# Fitting a nanobody to a YolD-like protein

A phenylalanine sits on a loop of our target, a YolD-like family protein from Priestia, with several side chains of a 114-residue nanobody gathered around it. Every structure and binding outcome here is a prediction drawn from modelled complexes, not a measurement.

Target sequence: MEQINFILIEALHTNKQVYLTYYKKGQCITEKGFIQFVDFLGNLFVFIDEVFELKNKMRLSELIDVHFT

Starting nanobody: QVQLVESGGGLVQAEGSLRLSCLVSGDILSTSAVGWYRQAPGKQREFVARINLEGKIAYADSVRGRFTISKDNSKKTLYLQMGSLQPEDTAVYYCRLKSDSDYWGQGTQVTVSS

Here is the predicted structure of the unmutated complex.
Amino acid sequence: MEQINFILIEALHTNKQVYLTYYKKGQCITEKGFIQFVDFLGNLFVFIDEVFELKNKMRLSELIDVHFT
Amino acid sequence: QVQLVESGGGLVQAEGSLRLSCLVSGDILSTSAVGWYRQAPGKQREFVARINLEGKIAYADSVRGRFTISKDNSKKTLYLQMGSLQPEDTAVYYCRLKSDSDYWGQGTQVTVSS
């Protein structure tokens, strides 16, 4: 938990690309993207995915892993 | 509720062709980003092709020049024309539609025999 939160904050401030692994609709998905917003109290973050270049609004509780590319 | 239904998969010989279809229930195809993914046995699901919201097309390197993504908004259908098929293209193919929500089809099996 603390390592994921640290990487999210660093990625947000540096605008560096990350790999994200998360659950969505019963599936584990890994994608590349850029962190745009993080709200720990609101259980929320936003990333822009590499493929569609769309905002993805996600709950922090759905995020399994994040690391820099 | 939006549903995506793939069809057109099957067994085909190497160098053959198939056209996959993905029927979108609901009137959101024209306002959504869309794409195809595939998953071979024992591998992670991988990107194949997409049309973004601006209408720009991108392909994975492994399929560029052989596959063509298109859509017909009046028929609410996304297509993948697959040519020069090889055994390595064997996979379950999934359509994906992203709008306010993220939708996946159930998949259609493509098997390419040598």
């Amino acid at each position: 938990m603390e390592q994921i939160n640290f990487i999210l904050i660093e990625a947000l401030h540096t605008n560096k690309q990350v790999y994200l692994t998360y659950y969505k609709k019963g599936q584990c998905i890994t994608e590349k993207g850029f962190i745009q917003f993080v709200d720990f109290l609101g259980n929320l973050f936003v990333f822009i995915d590499e493929v569609f270049e769309l905002k993805n609004k996600m709950r922090l509780s759905e995020l399994i892993d994040v690391h820099f590319t | 509720q939006v549903q995506l239904v793939e069809s057109g998969g099957g067994l085909v010989q190497a160098e053959g062709s198939l056209r996959l279809s993905c029927l979108v229930s609901g009137d959101i195809l024209s306002t959504s980003a869309v794409g195809w993914y595939r998953q071979a046995p024992g591998k992670q699901r991988e990107f194949v092709a997409r049309i973004n919201l601006e209408g720009k097309i991108a392909y994975a390197d492994s399929v560029r020049g052989r596959f063509t993504i298109s859509k017909d908004n009046s028929k609410k259908t996304l297509y993948l024309q697959m040519g020069s098929l090889q055994p390595e293209d064997t996979a379950v193919y999934y359509c994906r539609l992203k709008s306010d929500s993220d939708y996946w089809g159930q998949g259609t099996q493509v098997t390419v025999s040598s």

Numbering runs sequentially along each chain, without an antibody scheme. That phenylalanine is the target's Phe52, and the target's Val51 shares its loop. Mutations are always in the binder. Each variant is made from and compared with the current lead, initially the starting nanobody, and replaces it only by ranking higher.

## 1. A33M and D102E

Problem: Against the current lead, do A33M and D102E improve binding?

Solution: No, predicted binding declines. In the lead, CDR1's Ala33 rests on target Phe52 and CDR3's Asp102 on target Lys24. Both replacements are longer, but the variant has no reliable pose to show whether either fits.

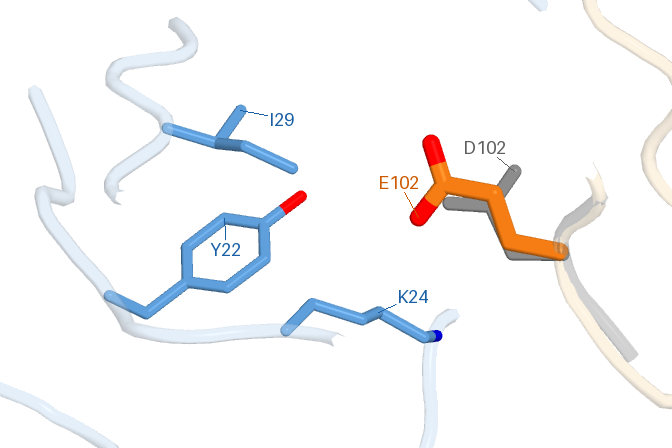
D102E is overlaid on the earlier pose near target Tyr22, Lys24 and Ile29, with the old side chain gray, the new orange and the target blue. Dashes in these pictures mark polar contacts in a single prediction; the text counts only contacts that most of the models share.

## 2. G35T and R50N

Problem: How do G35T and R50N change affinity?

Solution: The prediction is that they lower it, and the docking becomes uncertain. CDR1's Gly35 only grazes target Phe52, whereas CDR2's Arg50 lies against target Val51 and Phe52 and hydrogen-bonds to the Val51 backbone. Asparagine may be too short, or threonine too bulky.

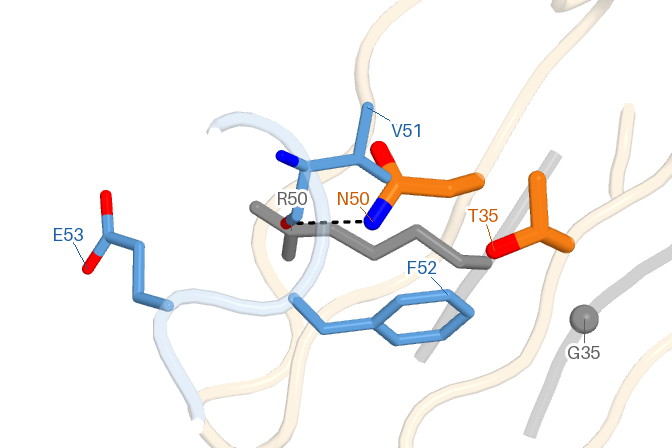
R50N and G35T are shown with target Val51, Phe52 and Glu53.

## 3. A33Y and R96H

Problem: Are A33Y and R96H likely to strengthen binding?

Solution: No, they are predicted to weaken it. CDR3's Arg96 forms a salt bridge with target Glu31 and, like the binder's Ala33, touches target Phe52. Histidine is shorter and mostly neutral, and tyrosine needs far more room than alanine. Without a convincing complex, we cannot divide the blame.

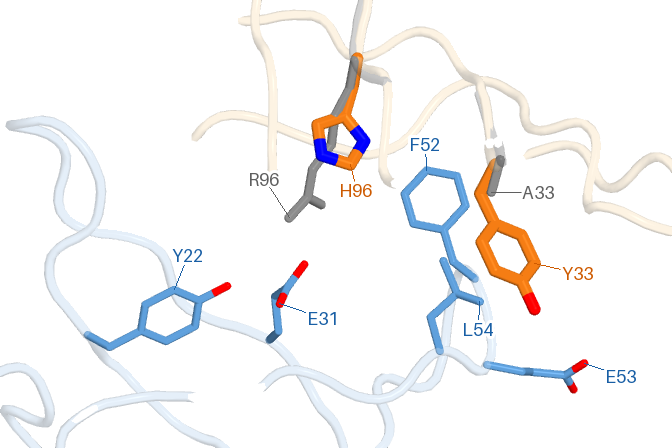
A33Y and R96H are overlaid on the earlier pose near target Glu31 and Phe52.

## 4. A33V

Problem: Is A33V predicted to give the better binder?

Solution: No, it is predicted worse, with no settled placement. Valine is as nonpolar as alanine, so the likely trouble is its branching, in a space against target Phe52 that suits one methyl group.

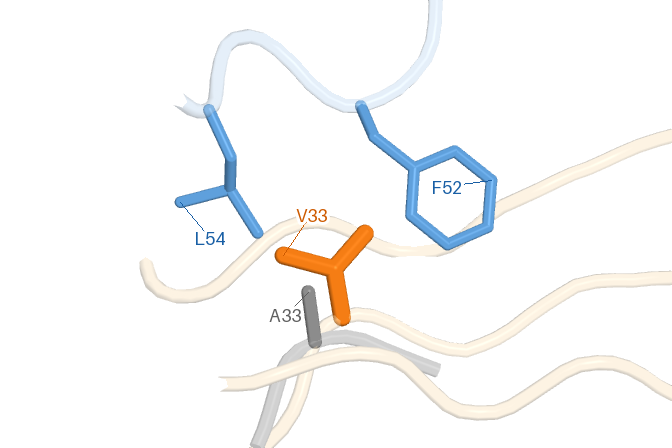
A33V is shown with target Phe52 and Leu54.

## 5. V34A and R96G

Problem: Weaker or stronger: the binder with V34A and R96G?

Solution: Weaker, by prediction, and the pose is unresolved. CDR1's Val34 hardly meets target Phe52, though shrinking it could loosen the nanobody's core. Glycine at 96 leaves nothing to pair with target Glu31. Either could matter.

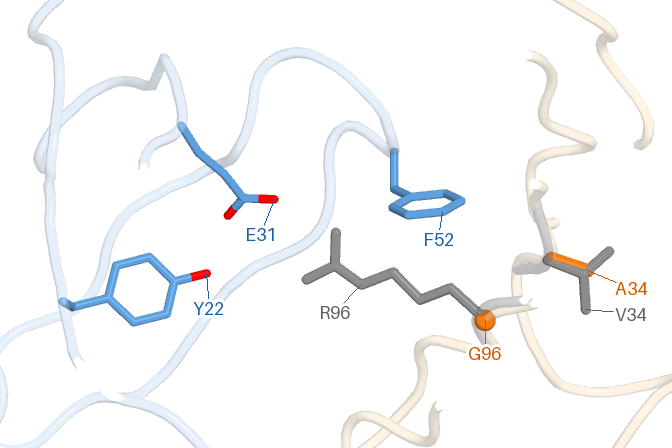
R96G and V34A are overlaid on the earlier pose near target Tyr22, Glu31 and Phe52.

## 6. R96S

Problem: Suppose we swap in R96S alone. Is that an upgrade?

Solution: No, it is a predicted downgrade with no trustworthy pose. Serine has neither the charge to pair with target Glu31 nor arginine's long stem to lay against target Phe52, which plausibly explains the loss.

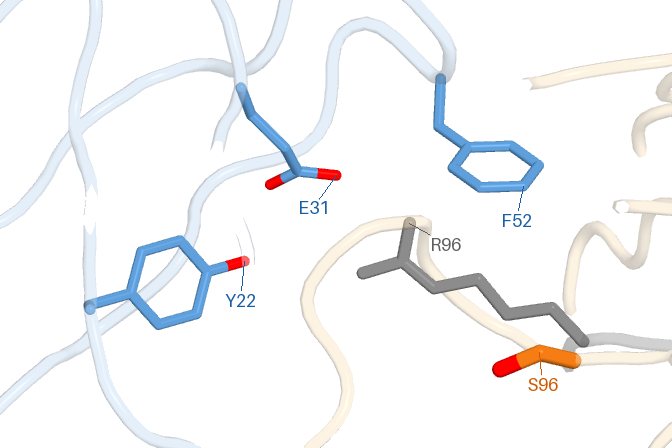
R96S is overlaid on the earlier pose near target Tyr22, Glu31 and Phe52.

## 7. R50K and L53D

Problem: Compared with the current lead, do R50K and L53D improve binding?

Solution: No, computed binding falls, and the docking is doubtful. Lysine keeps the charge and most of the reach of Arg50 beside target Val51. Aspartate is the harsher change, putting a charge where CDR2's Leu53 meets target Leu54, but the pair cannot prove it responsible.

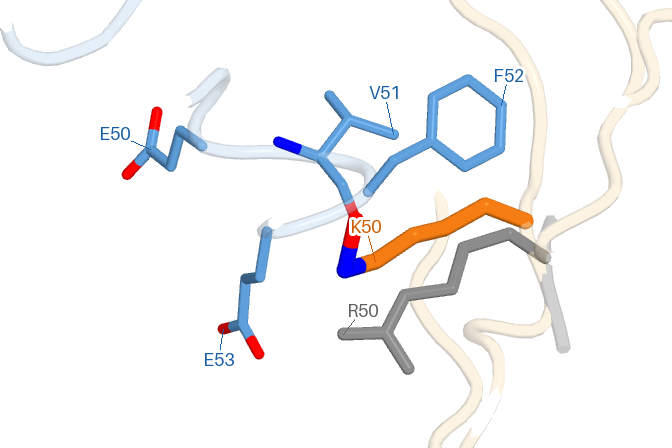
R50K is shown with target Glu50, Val51, Phe52 and Glu53.

## 8. R50D

Problem: What does R50D do to affinity?

Solution: It is expected to lower it, and no clear binding mode emerges. Aspartate cannot donate arginine's hydrogen bond to the target's Val51 backbone, and the target's nearby Glu53 may repel it.

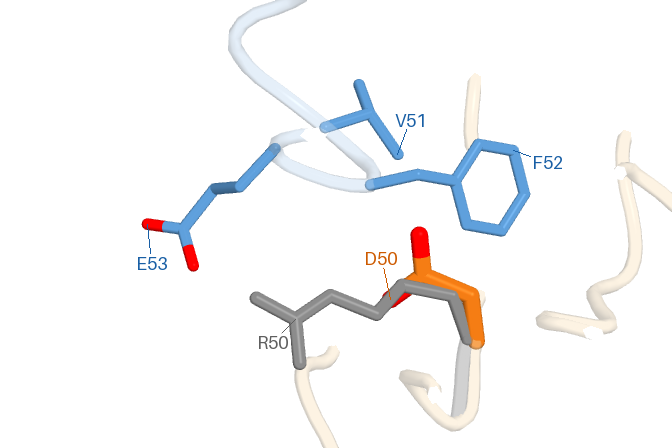
R50D is overlaid on the earlier pose near target Val51, Phe52 and Glu53.

## 9. G35L and R50F

Problem: Should G35L and R50F strengthen binding?

Solution: No, the prediction is weaker binding and an uncertain pose. Both bring nonpolar bulk toward target Phe52, which sounds attractive. But leucine needs room that glycine does not, and phenylalanine gives up the hydrogen bond to target Val51.

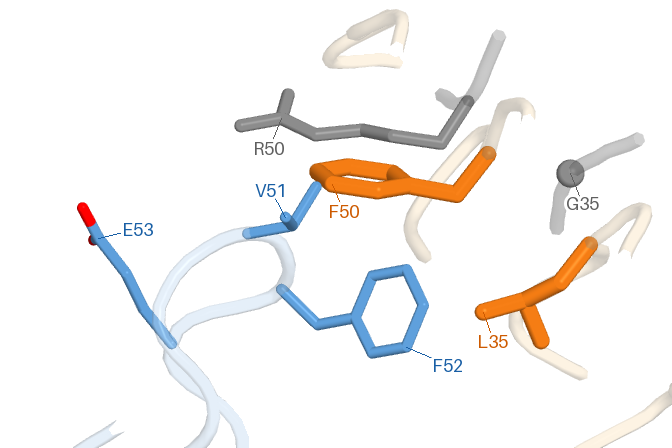
R50F and G35L are shown with target Val51, Phe52 and Glu53.

## 10. L53F and D102E

Problem: Do L53F and D102E make the better binder?

Solution: No, it is predicted worse and cannot be placed reliably. The mutations enlarge the side chains facing target Leu54 and Lys24, respectively. Since D102E again has a companion, its own effect remains unknown.

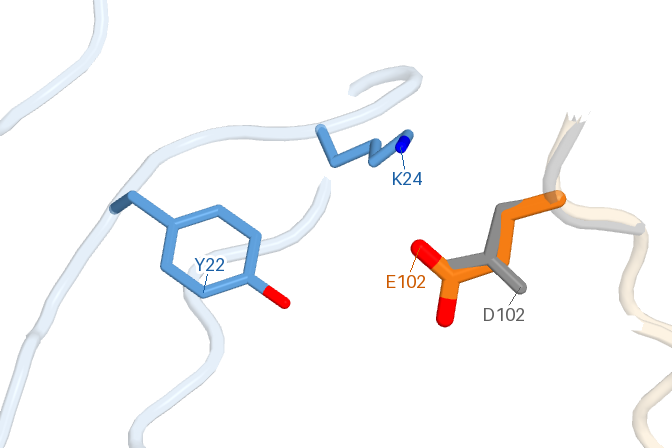
D102E is overlaid on the earlier pose near target Tyr22 and Lys24.

## 11. R50N

Problem: Weaker or stronger: R50N by itself?

Solution: Weaker in the model, again without a firm pose, so this mutation does harm even without G35T. Asparagine can donate hydrogen bonds, but probably cannot reach the target's Val51 backbone while covering its Phe52.

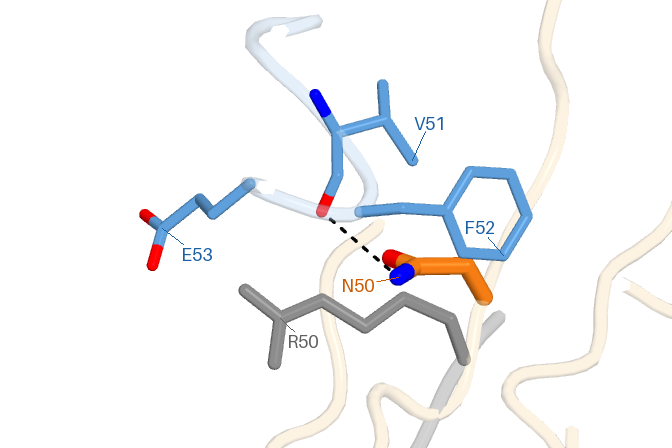
R50N is shown with target Val51, Phe52 and Glu53.

## 12. R50Y and R96V

Problem: Suppose we introduce R50Y and R96V. Would that be an upgrade?

Solution: No, it is a computed downgrade with an ambiguous placement. Both arginines flanking target Phe52 go at once. Valine cannot form a salt bridge with target Glu31, and rigid tyrosine may not follow arginine's path to target Val51.

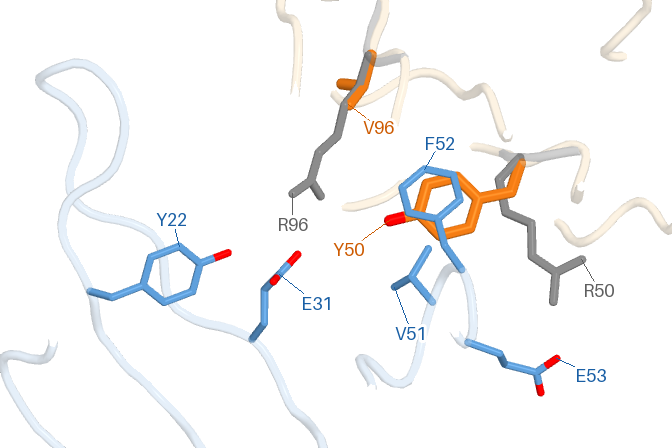
R50Y and R96V are overlaid on the earlier pose near target Glu31, Val51 and Phe52.

## 13. R50H and Y103S

Problem: Relative to the current lead, do R50H and Y103S improve binding?

Solution: No, predicted binding drops, and the complex is poorly defined. CDR3's Tyr103 has no lasting target contact, so suspicion falls on histidine's shorter reach toward target Val51, though an indirect effect of Y103S is possible.

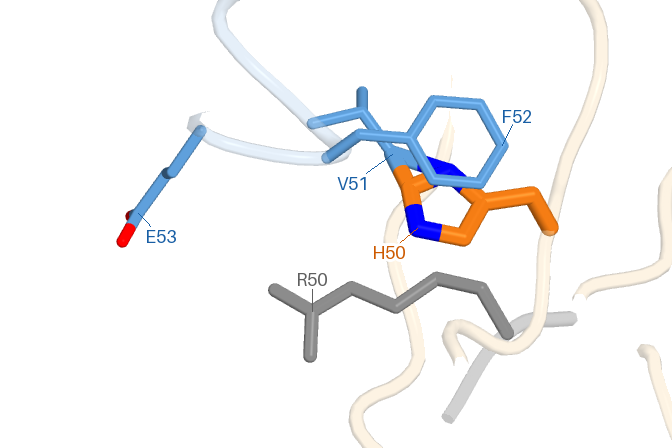
R50H is shown with target Val51, Phe52 and Glu53.

## 14. L53F

Problem: How does L53F alone change affinity?

Solution: It is predicted to lower it, leaving no dependable pose. The binder's Leu53 nestles against target Leu54, and a flat ring may fit there less well. Apparently shape matters as well as nonpolar character.

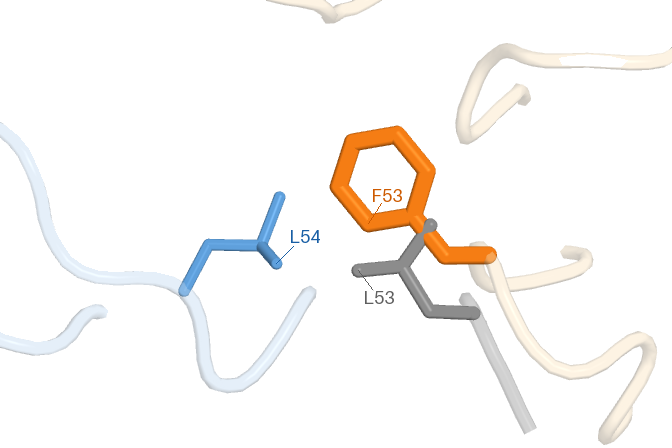
L53F is shown with target Leu54.

## 15. N52M and S101D

Problem: Are N52M and S101D likely to strengthen binding?

Solution: Yes, they are predicted to, and this variant becomes the current lead. In CDR2, Asn52 only brushes target Phe52 and Glu53, while flexible, nonpolar Met52 settles on the Phe52 ring. In CDR3, Ser101 has no stable contact, while Asp101 forms a salt bridge with target Lys24. Either or both may supply the gain.

Framework Tyr37 and Gln44 also pick up target Val51 and Thr30, respectively. Meanwhile the binder's Arg96 slips off target Phe52, and its Asp102 now lies near the like charge of target Glu31.

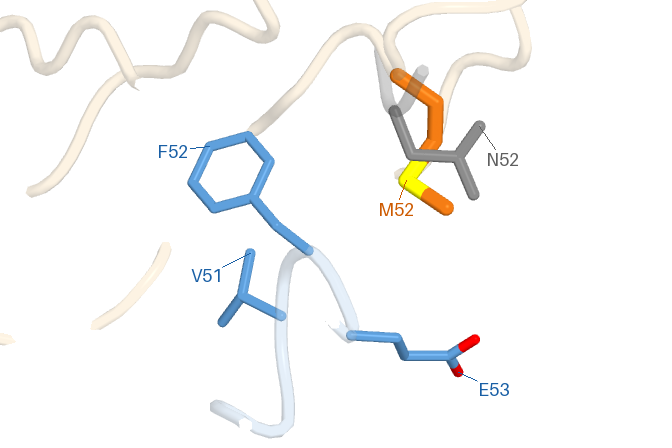
N52M is shown with target Val51, Phe52 and Glu53.

## 16. D102F

Problem: Is D102F predicted to give the better binder?

Solution: Yes, predicted far better, and it becomes the current lead. The acid near target Glu31 is gone. Phe102 lies against target Tyr22, Lys24, Asn56 and Met58, and its backbone hydrogen-bonds to Lys24. The gain probably combines relief of repulsion with a ring covering these strand residues.

The binder's Arg96 regains target Phe52, while its Lys98 and Trp104 gain hydrogen bonds to the target's Lys55 backbone and Tyr22, respectively. In exchange, its Tyr37 and Lys98 leave target Phe52, and its Arg50 loses the hydrogen bond to target Val51.

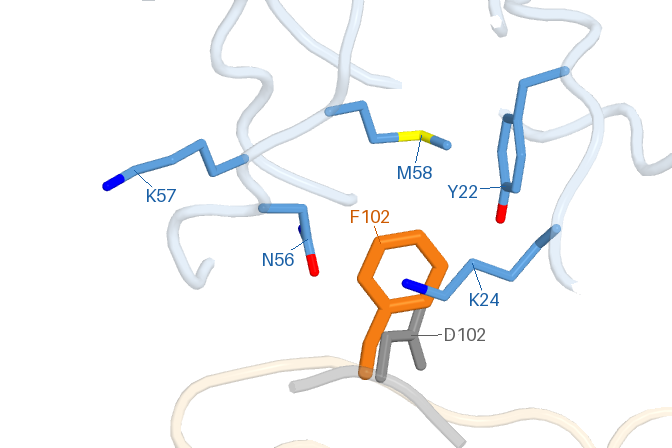
D102F is shown with target Tyr22, Lys24, Asn56, Lys57 and Met58.

## 17. R50K and I51E

Problem: Weaker or stronger: the binder with R50K and I51E?

Solution: Stronger, by prediction, so both pass into the current lead. Lys50 keeps arginine's packing on target Val51 and Phe52 and restores the hydrogen bond to the Val51 backbone. CDR2's Ile51 only skims target Phe52, and Glu51 makes no consistent contact.

Lysine is the likelier contributor, but neither mutation is isolated. Its earlier poor showing may reflect L53D or the different lead.

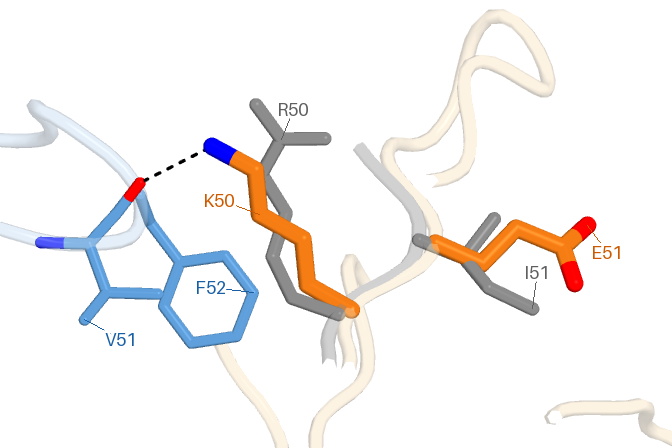
R50K and I51E are shown with target Val51 and Phe52.

## 18. R96V

Problem: Suppose we now swap in R96V. Is that an upgrade?

Solution: No, it is a large predicted downgrade. Val96 touches target Val51 and Phe52, but the salt bridge to target Glu31 disappears and the pose shifts. The binder's Arg45 loses its hydrogen bond to target Gln27, and its Phe47 and Lys50 stop packing on target Val51.

New contacts, from binder Lys98 to target Phe52 and Asn56 and from binder Asp101 to target Lys24, do not compensate. The salt bridge seems to hold the interface in register.

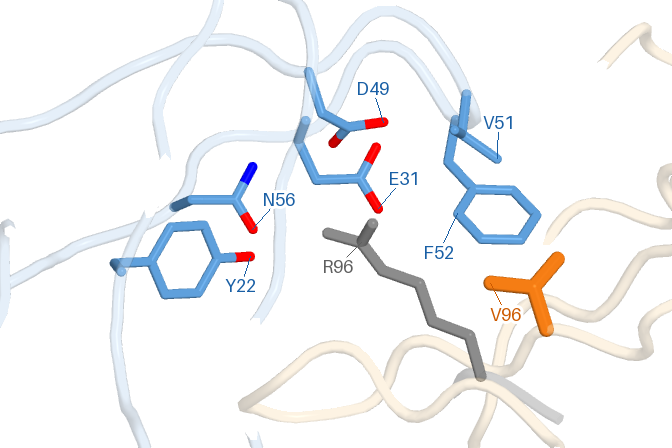
R96V is shown with target Tyr22, Glu31, Val51 and Phe52.

## 19. G35V

Problem: Against the current lead, does G35V improve binding?

Solution: No, predicted binding declines sharply, and no credible pose remains. Glycine's faint contact with target Phe52 hardly explains so large a loss. Valine may fill space the ring needs, which would also fit the threonine and leucine variants.

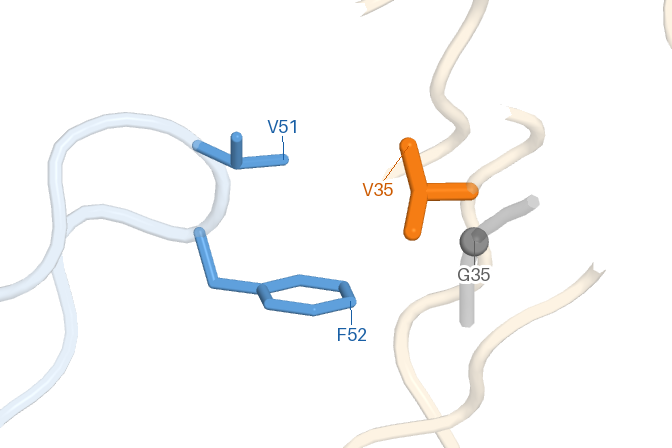
G35V is shown with target Val51 and Phe52.

## What this target wants

The best design is variant 17, carrying R50K, I51E, N52M, S101D and D102F. It is predicted to bind far better than the start, with a confidently modelled interface.

Final nanobody: QVQLVESGGGLVQAEGSLRLSCLVSGDILSTSAVGWYRQAPGKQREFVAKEMLEGKIAYADSVRGRFTISKDNSKKTLYLQMGSLQPEDTAVYYCRLKSDDFYWGQGTQVTVSS

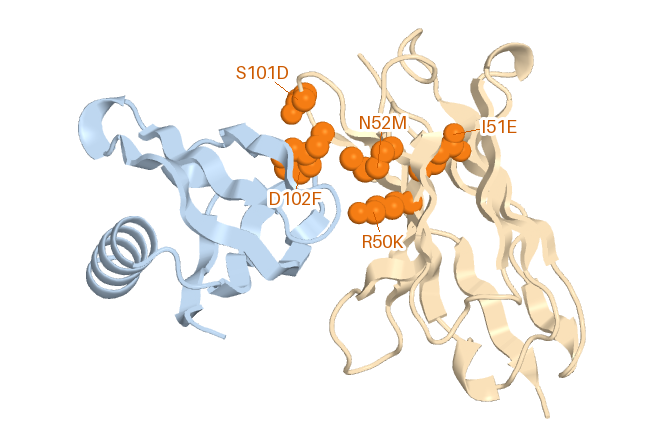
The final complex shows the target in pale blue, the binder in pale orange and the changed side chains as orange spheres.

Around the target's Val51 and Phe52, the predictions favor a close nonpolar fit with room for the ring: small Ala33 and Gly35, flexible Met52, and framework Tyr37 and Phe47. Binder position 50 suits a long, positive hydrogen-bond donor, lysine or arginine, and Leu53 is best retained.

Along the target's strands, they favor Arg96 paired with target Glu31, Asp101 paired with target Lys24, and an aromatic ring at 102 over target Tyr22 and Met58. The binder's Arg45, Lys98 and Trp104 add hydrogen bonds.

They disfavor added bulk at binder positions 33 and 35, short or aromatic side chains at 50, a ring at 53, an acid at 102, and giving up the arginine at 96.